# A nanobody against the glycerol operon regulatory protein

Our target is the glycerol operon regulatory protein, or possibly one domain of it. The site spans a helical surface and the strands and loops beside it.

Here is the target: MRSVDRAVSVLEILARLGEAGVTEIAVELGVHKSTAFRLLGVLENRGLVAQTKDRGKYHLGAGVLRLAGRRPCASTSRRRASRSAGSSPTSWVRR

And here is our starting nanobody: QVQLQESGGGLVQPGGSLRLSCAASGSIADIFRMGWYRQPPGKQREWVATIFLGGRTEYADSVKGRFAISRDNAKNTVYLQMNDLKPEDTAVYYCNAPTPDGDSWGQGTQVTVSS

Co-folded model of the target and the binder:
């Protein structure tokens, strides 16, 4: 299932790099630009990636946050320290 | 290679309306997004609106509620309906679509909002 694996890899590449263009993603995946372009298009249409205002680079989209928000709270949850111990209890950092 | 041609620009009074069209040389049915940008006099090109293949739309804050982007796949055309136009909307308006080698742009259409 190369297409699914490549689509997931695009998300992982963008998580690592912060942002990347079609050419950079194609190089990272070892595919032609046309293949990277189609993967990005599918992911963008679903909101999982988004293009920056300069239209040159892609980053993870709001859809990733929506998917993550459906995940049960896991061991990676972080508590935020309180400035006042008795009146502001430590709380979870959500997402 | 998709080629884009804008039309519908002109001179209009403040508060007026215009509808811009972007005709594509080929099918837009599988183009995942298309957009409008504008370049005001003496300023950098700025994003205006985007429409995605499934119909989802996004707008710059400065045009929300006044502009509407739409697409007609049968006509291979994207539209920008501009209402309640203001002098700051004066710009050359460009249509945009992605390609594997970068974005394709039209030649632009001038919109001038002046009393």
């Amino acid at each position: 299932m190369r297409s699914v694996d490549r689509a997931v890899s695009v998300l992982e590449i963008l998580a690592r790099l912060g942002e990347a263009g079609v050419t950079e993603i194609a190089v990272e995946l070892g595919v032609h630009k046309s293949t990277a372009f189609r993967l990005l298009g599918v992911l963008e249409n679903r909101g999982l990636v988004a293009q920056t205002k300069d239209r040159g680079k892609y980053h993870l989209g709001a859809g990733v946050l929506r998917l993550a928000g459906r995940r049960p709270c896991a061991s990676t949850s972080r508590r935020r320290a309180s400035r006042s111990a008795g009146s502001s209890p430590t709380s979870w950092v959500r997402r | 290679q998709v080629q884009l041609q804008e039309s519908g620009g002109g001179l209009v009074q403040p508060g007026g309306s215009l509808r811009l069209s972007c005709a594509a040389s080929g099918s837009i049915a599988d183009i995942f997004r298309m957009g409008w940008y504008r370049q005001p006099p003496g300023k950098q090109r700025e994003w205006v609106a985007t429409i995605f293949l499934g119909g989802r739309t996004e707008y710059a804050d400065s045009v929300k509620g006044r502009f509407a982007i739409s697409r007609d796949n049968a006509k291979n055309t994207v539209y920008l309906q501009m209402n309640d136009l203001k002098p700051e909307d004066t710009a050359v308006y460009y249509c945009n679509a992605p390609t594997p080698d970068g974005d394709s742009w039209g030649q632009g259409t001038q919109v001038t909002v002046s009393s």

Both chains are numbered sequentially, with no antibody scheme. Every structure and effect we discuss is a model's prediction, plausible but untested. Each mutant is built on the best design so far, which we call the reference, and compared with it.

## 1. p.Arg33Ser and p.Arg56Asp

We begin with two binder arginines. Arg33, in CDR1, packs and forms a salt bridge with target Glu44, hydrogen-bonds to target Gln51, and sits near target Arg55. Arg56, in CDR2, hydrogen-bonds to the Glu44 backbone.

Against the reference, these swaps sharply lower predicted affinity. No reliable pose emerges. Removing two positive charges and adding a negative one near Glu44 is a plausible cause, though we cannot separate the swaps.

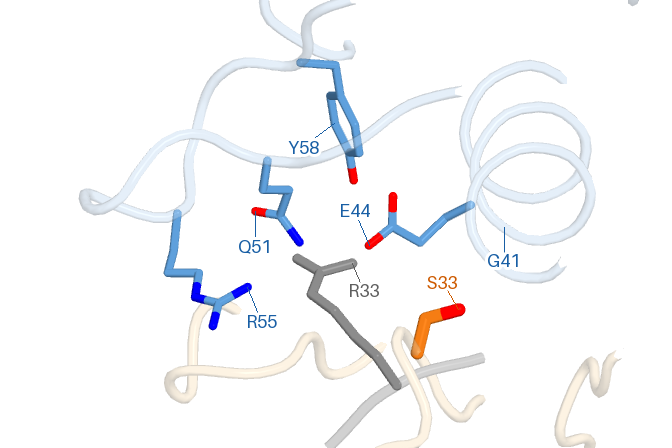
The p.Arg33Ser swap, old side chain gray and new orange, with target Glu44, Gln51 and Arg55 in blue. Dashes in these pictures mark polar contacts in a single prediction; a bond that most other predictions lack is treated as absent in the text.

## 2. p.Arg33Pro

Now only binder Arg33 changes, the partner of target Glu44 and Gln51.

This variant is predicted to bind far less strongly, again without a dependable pose. Proline offers neither charge nor a hydrogen-bond donor, and may also distort the backbone.

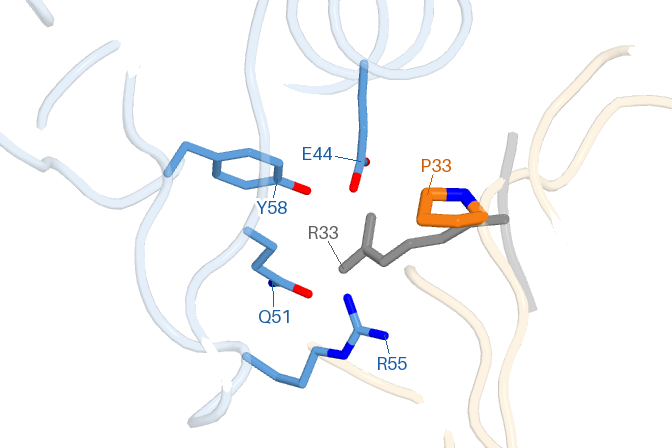
The p.Arg33Pro variant laid onto the earlier pose, near target Glu44 and Gln51.

## 3. p.Thr50Gln and p.Asp103Phe

Binder Thr50, in CDR2, has no steady contact. Asp103, in CDR3, just grazes target Gln51 and Arg55.

The model makes this a far better binder, and it becomes our reference. Phe103 packs against target Gln51 and Gly56, while Gln50 brushes target Lys53. Binder Tyr37 leaves target Arg55 for the Lys53 backbone, binder Trp47 packs on that lysine, and binder Asp30 gains a salt bridge to target Arg38. The ring plausibly covers surface that aspartate could not, but the credit belongs to the pair.

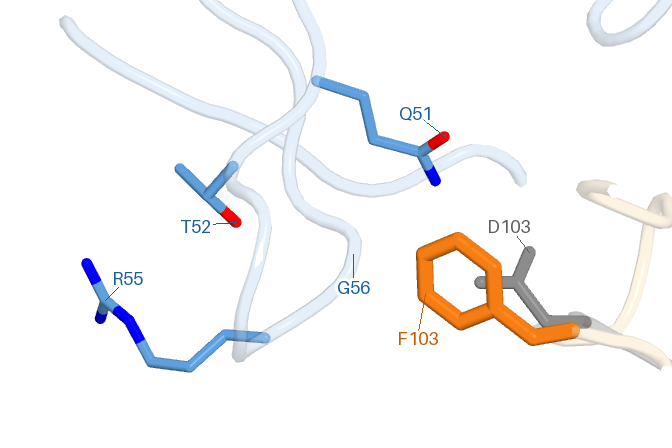
The p.Asp103Phe swap beside target Gln51, Arg55 and Gly56.

## 4. p.Glu58Ile and p.Thr99Tyr

Binder Glu58, in CDR2, forms a salt bridge with target Lys53. Thr99, in CDR3, lightly touches target Phe37.

With these swaps, predicted engagement is severely impaired, and the pose becomes uncertain. Isoleucine cannot pair with lysine, and tyrosine may crowd the loop; either could be responsible.

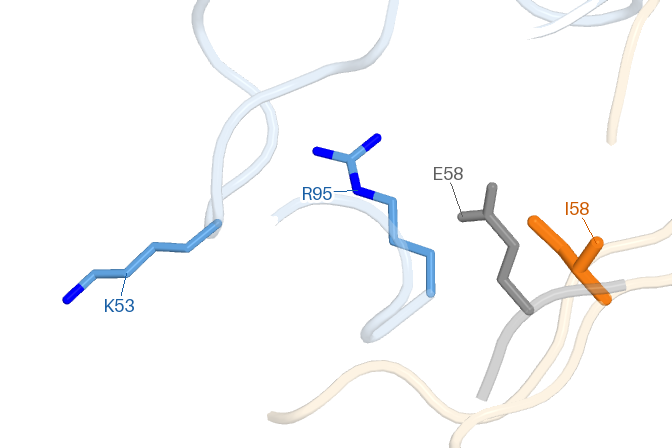
The p.Glu58Ile swap with target Lys53 and Arg95.

## 5. p.Phe32Ile and p.Phe103Arg

Next, two binder rings. Phe32, in CDR1, lies against target Phe37, Gly41 and Glu44, and Phe103 against target Gln51 and Gly56.

The modelled complex shows greatly impaired binding, with no trustworthy pose. Both rings cover a glycine, where a flat side chain can approach the backbone closely, and the replacements may fit less well.

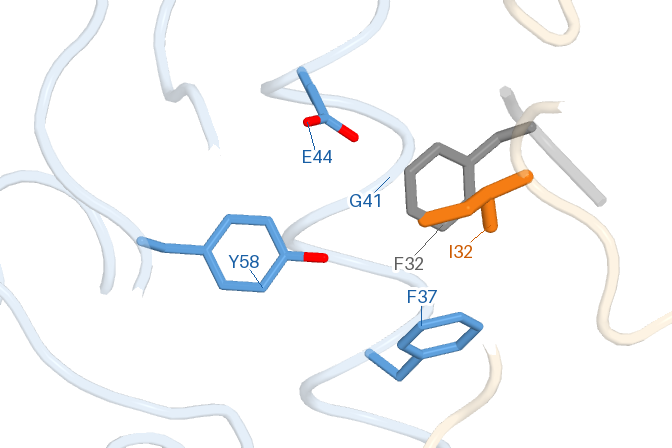
The p.Phe32Ile swap near target Phe37, Gly41 and Glu44.

## 6. p.Pro100Phe

Binder Pro100, in CDR3, packs against target Lys33 and Phe37.

Relative to the reference, the swap lowers predicted affinity. Phenylalanine touches the same two residues, so contacts don't explain this. Perhaps proline holds the loop in shape.

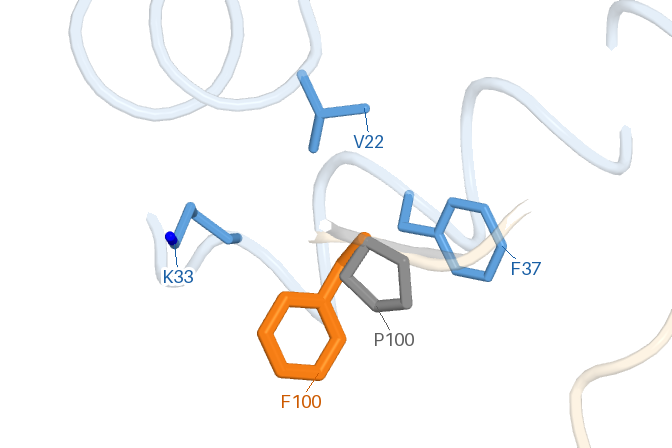
The p.Pro100Phe swap with target Val22, Lys33 and Phe37.

## 7. p.Pro100Asp

The same binder proline, resting on target Lys33 and Phe37, now becomes an acid.

This variant is expected to bind much less strongly. Aspartate keeps both contacts but forms no salt bridge with the lysine, and binder Asp30 loses its bridge to target Arg38. Lost rigidity may again matter, compounded by a charge against an aromatic ring.

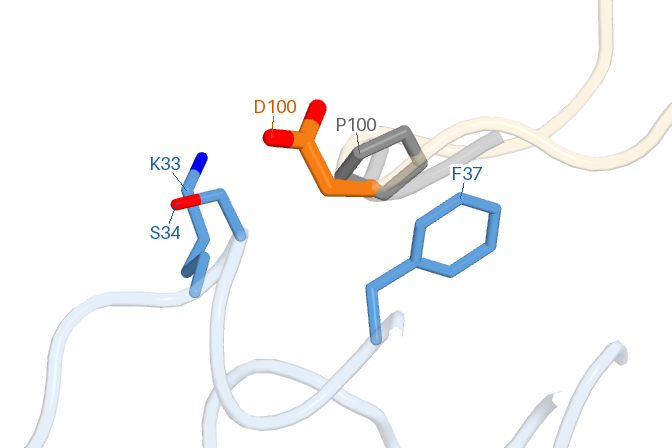
The p.Pro100Asp swap with target Lys33, Ser34 and Phe37.

## 8. p.Leu53Phe, p.Pro100Leu, p.Asp101Asn and p.Phe103Tyr

Binder Leu53, in CDR2, grazes target Asn45. In CDR3, Pro100 meets target Lys33 and Phe37, Asp101 forms a salt bridge with that lysine, and Phe103 covers target Gln51 and Gly56.

The prediction is a far worse binder. Phe53 makes a backbone hydrogen bond to Asn45 and Leu100 adds target Ser34, but Asn101 loses the bridge and Tyr103 shifts to target Arg55. Losing the proline fits our earlier mutants, though any swap could contribute.

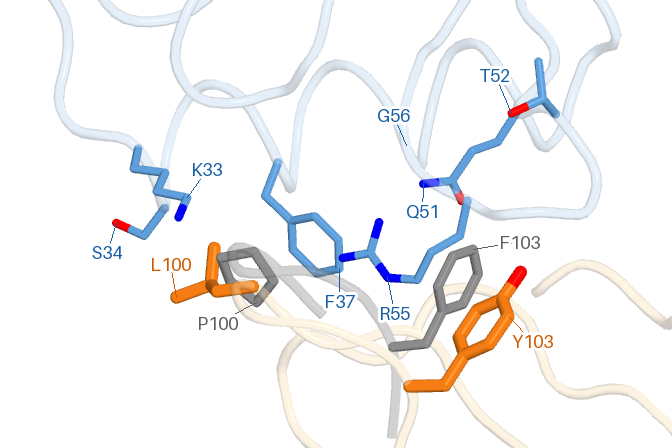
The p.Pro100Leu and p.Phe103Tyr swaps with target Lys33, Phe37, Gln51 and Arg55.

## 9. p.Asp101Arg

Here we reverse the charge of binder Asp101, which pairs with target Lys33.

Engagement is predicted to be impaired. Arginine finds no steady contact, and the bridge from binder Asp30 to target Arg38 disappears too. The lysine probably repels it.

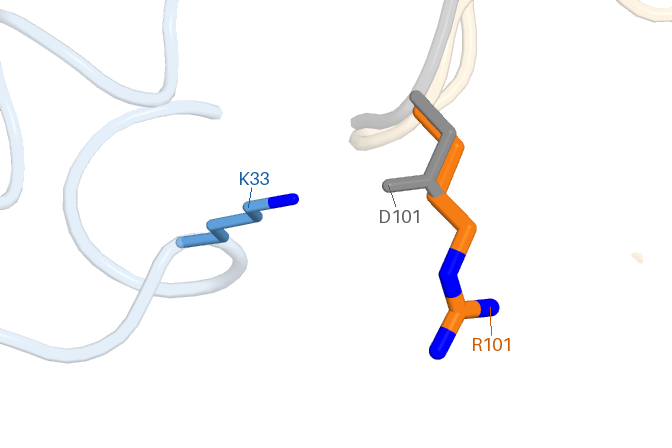
The p.Asp101Arg swap near target Lys33.

## 10. p.Arg33Lys

Back to binder Arg33, with its packing and salt bridge at target Glu44 and its hydrogen bond to target Gln51.

The modelled complex shows improved binding, giving us a new reference. Lysine keeps all three interactions, and binder Phe32 gains a backbone hydrogen bond to target Asn45. The smaller charged group may let CDR1 settle more comfortably.

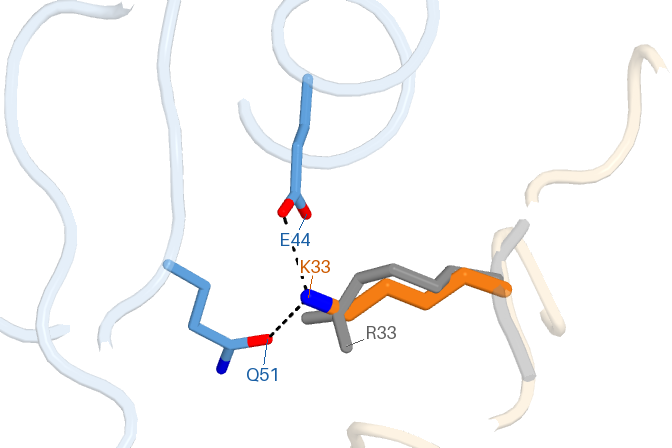
The p.Arg33Lys swap with target Glu44 and Gln51.

## 11. p.Phe32Trp, p.Leu53Phe, p.Thr99Asp and p.Asp101His

Binder Phe32 packs on target Phe37, Arg38 and Gly41, and both it and binder Leu53 make backbone hydrogen bonds to target Asn45. Binder Thr99 grazes target Phe37, and Asp101 pairs with target Lys33.

Together, the swaps raise predicted affinity, and all four carry forward. Trp32 packs on target Phe37, Gly41 and Tyr58 and hydrogen-bonds to Glu44. Phe53, Asp99 and His101 make only glancing contacts, while binder Gly102 gains a backbone hydrogen bond to target Gln51. These gains apparently outweigh the lost bonds, though we cannot yet credit any one swap.

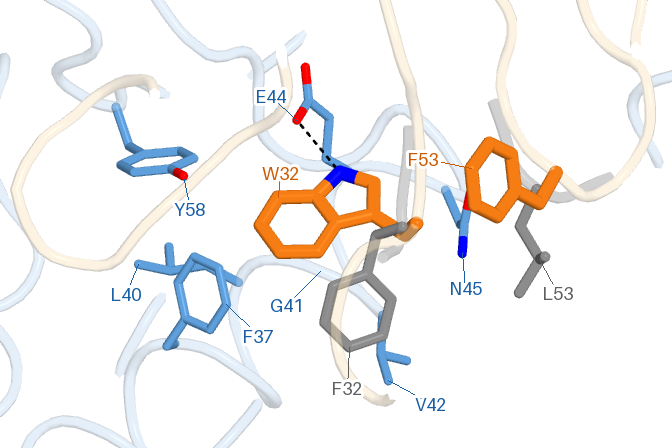
The p.Phe32Trp and p.Leu53Phe swaps with target Phe37, Glu44, Asn45 and Tyr58.

## 12. p.Glu58Asp and p.Phe103Asp

Binder Glu58 now only brushes target Lys53, while Phe103 still covers target Gln51 and Gly56.

This variant is predicted to bind far less strongly. Asp58 has no steady partner, and Asp103 trades packing for a hydrogen bond to Gln51. Binder Trp32 picks up target Leu40, but binder Gly102 and Arg56 lose their bonds to target Gln51 and Glu44. The missing ring is a likely contributor.

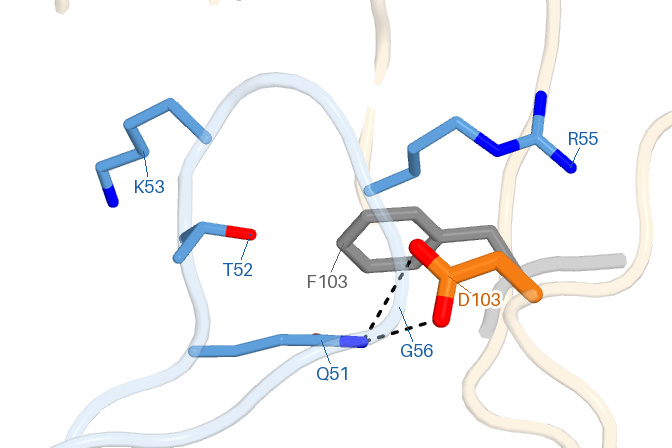
The p.Phe103Asp swap with target Gln51, Lys53 and Gly56.

## 13. p.Gly102Val and p.Phe103Trp

These CDR3 neighbours both touch target Gln51: Gly102 through a backbone hydrogen bond, and Phe103 by packing that extends to target Gly56.

The model judges this a much worse binder. Val102 loses contact, Trp103 packs on Gln51 and target Arg55, and binder Tyr37 also meets that arginine. The extra bulk may push the loop out of place.

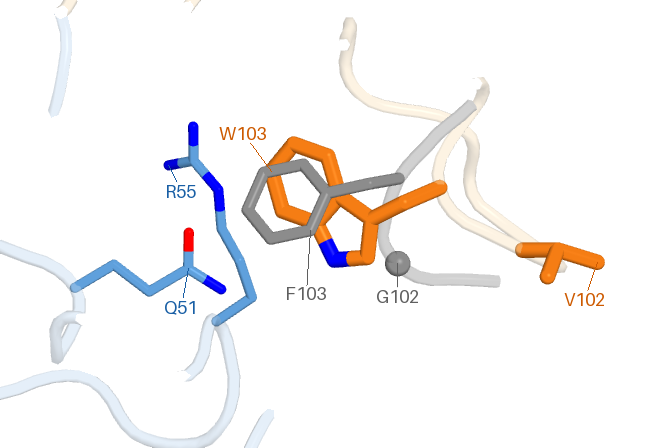
The p.Gly102Val and p.Phe103Trp swaps near target Gln51 and Arg55, with the old binder laid onto the new pose.

## 14. p.Trp32Tyr and p.Arg56Ser

Binder Trp32 packs on target Phe37, Gly41 and Tyr58 and hydrogen-bonds to Glu44. Binder Arg56 bonds to the backbone of target Glu44 and Asn45.

With both swaps, expected engagement is badly impaired. Tyr32 hydrogen-bonds to Glu44 and Tyr58 and packs on Gly41, Glu44 and Asn45, but leaves Phe37. Ser56 loses contact, presumably being too short. Either loss could matter.

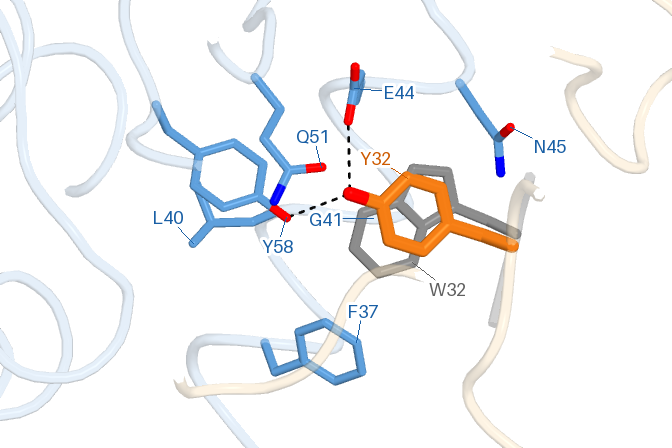
The p.Trp32Tyr swap with target Phe37, Glu44, Asn45 and Tyr58.

## 15. p.Asp30Leu, p.Pro98Lys, p.Asp99Glu and p.His101Tyr

Binder Asp30, in CDR1, packs on target Phe37 and Arg38, forming a salt bridge with the latter. In CDR3, Pro98 packs on Phe37, Asp99 grazes it, and His101 grazes target Lys33.

Modelled binding is greatly impaired, and no convincing pose remains. Leucine cannot keep the bridge, and lysine puts a flexible, charged chain where proline met a ring, but we cannot apportion blame.

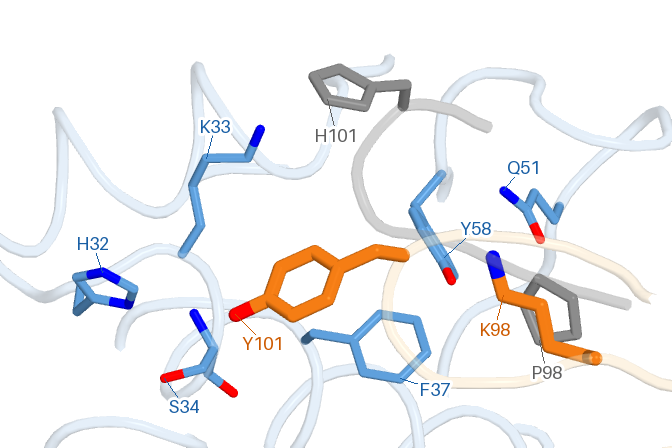
The p.Pro98Lys and p.His101Tyr swaps near target Lys33 and Phe37.

## 16. p.Trp32Phe

Now binder Trp32 changes alone, at its place among target Phe37, Gly41, Glu44 and Tyr58.

The swap sharply lowers predicted affinity. Phenylalanine packs on Phe37, Gly41 and Glu44, but loses Tyr58 and the hydrogen bond. This isolates tryptophan's value, which probably lies in combining a broad ring with a hydrogen-bond donor.

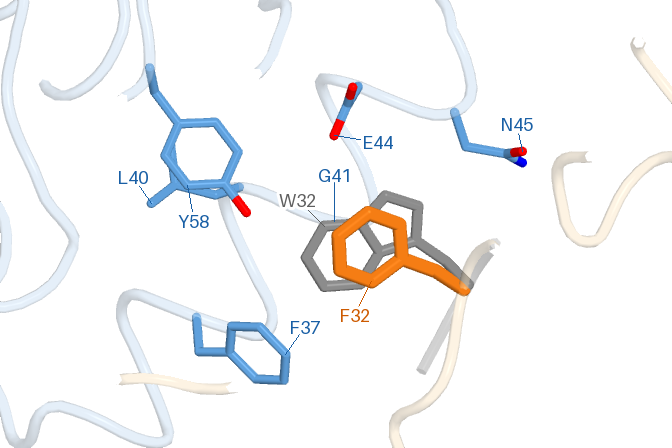
The p.Trp32Phe swap with target Phe37, Gly41, Glu44 and Tyr58.

## 17. p.Lys33Arg and p.Glu58Asp

Binder Lys33 packs and pairs with target Glu44 and hydrogen-bonds to target Gln51. Binder Glu58 brushes target Lys53.

This variant is expected to bind less strongly. Arg33 keeps the salt bridge and hydrogen bond but not the packing, and Asp58 loses contact, although binder Phe103 gains target Lys53. That fits the earlier preference for lysine, but the shorter acid may also contribute.

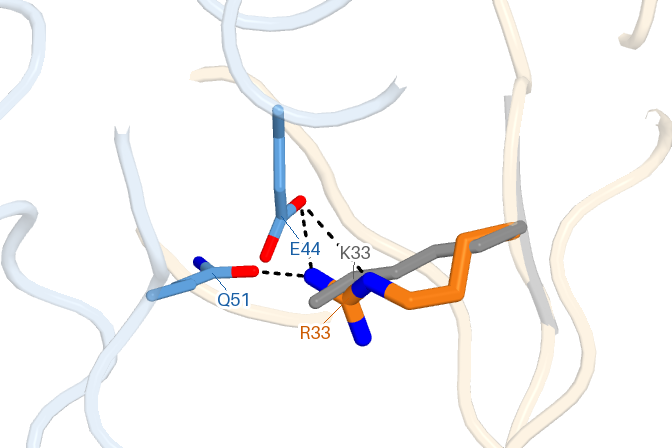
The p.Lys33Arg swap with target Glu44 and Gln51.

## What this target wants

Our best design is mutant 11, with a confidently modelled interface and far better predicted binding than the start. It carries p.Phe32Trp, p.Arg33Lys, p.Thr50Gln, p.Leu53Phe, p.Thr99Asp, p.Asp101His and p.Asp103Phe.

Here is its sequence: QVQLQESGGGLVQPGGSLRLSCAASGSIADIWKMGWYRQPPGKQREWVAQIFFGGRTEYADSVKGRFAISRDNAKNTVYLQMNDLKPEDTAVYYCNAPDPHGFSWGQGTQVTVSS

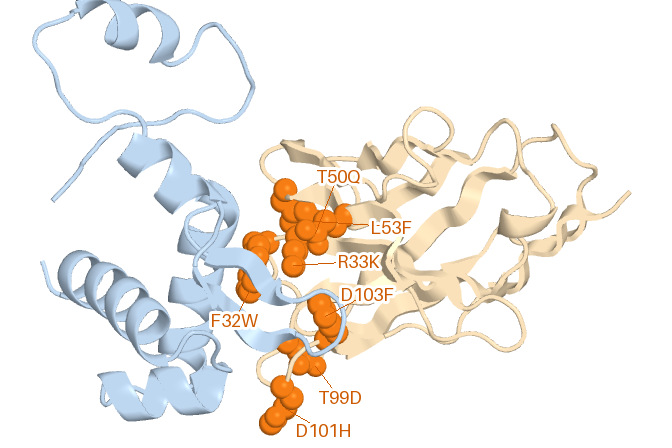
The final complex, target pale blue and binder pale orange, with side chains that differ from the start as orange spheres.

The predictions favor a binder that surrounds target Glu44, with tryptophan at binder position 32, lysine at 33, Phe52 packing alongside and Arg56 reaching the backbone. Around target Phe37 they favor prolines at binder positions 98 and 100, with Asp30 pairing with nearby target Arg38. At target Gln51 and Gly56 they favor a compact binder Gly102 followed by Phe103, while framework Tyr37 and Trp47 hold target Lys53.

The evidence is firmest at binder positions 32, 33, 100 and 101, where we have single swaps. There, the predictions advise against shrinking the tryptophan, removing the positive charge at 33, replacing Pro100, or putting arginine opposite target Lys33.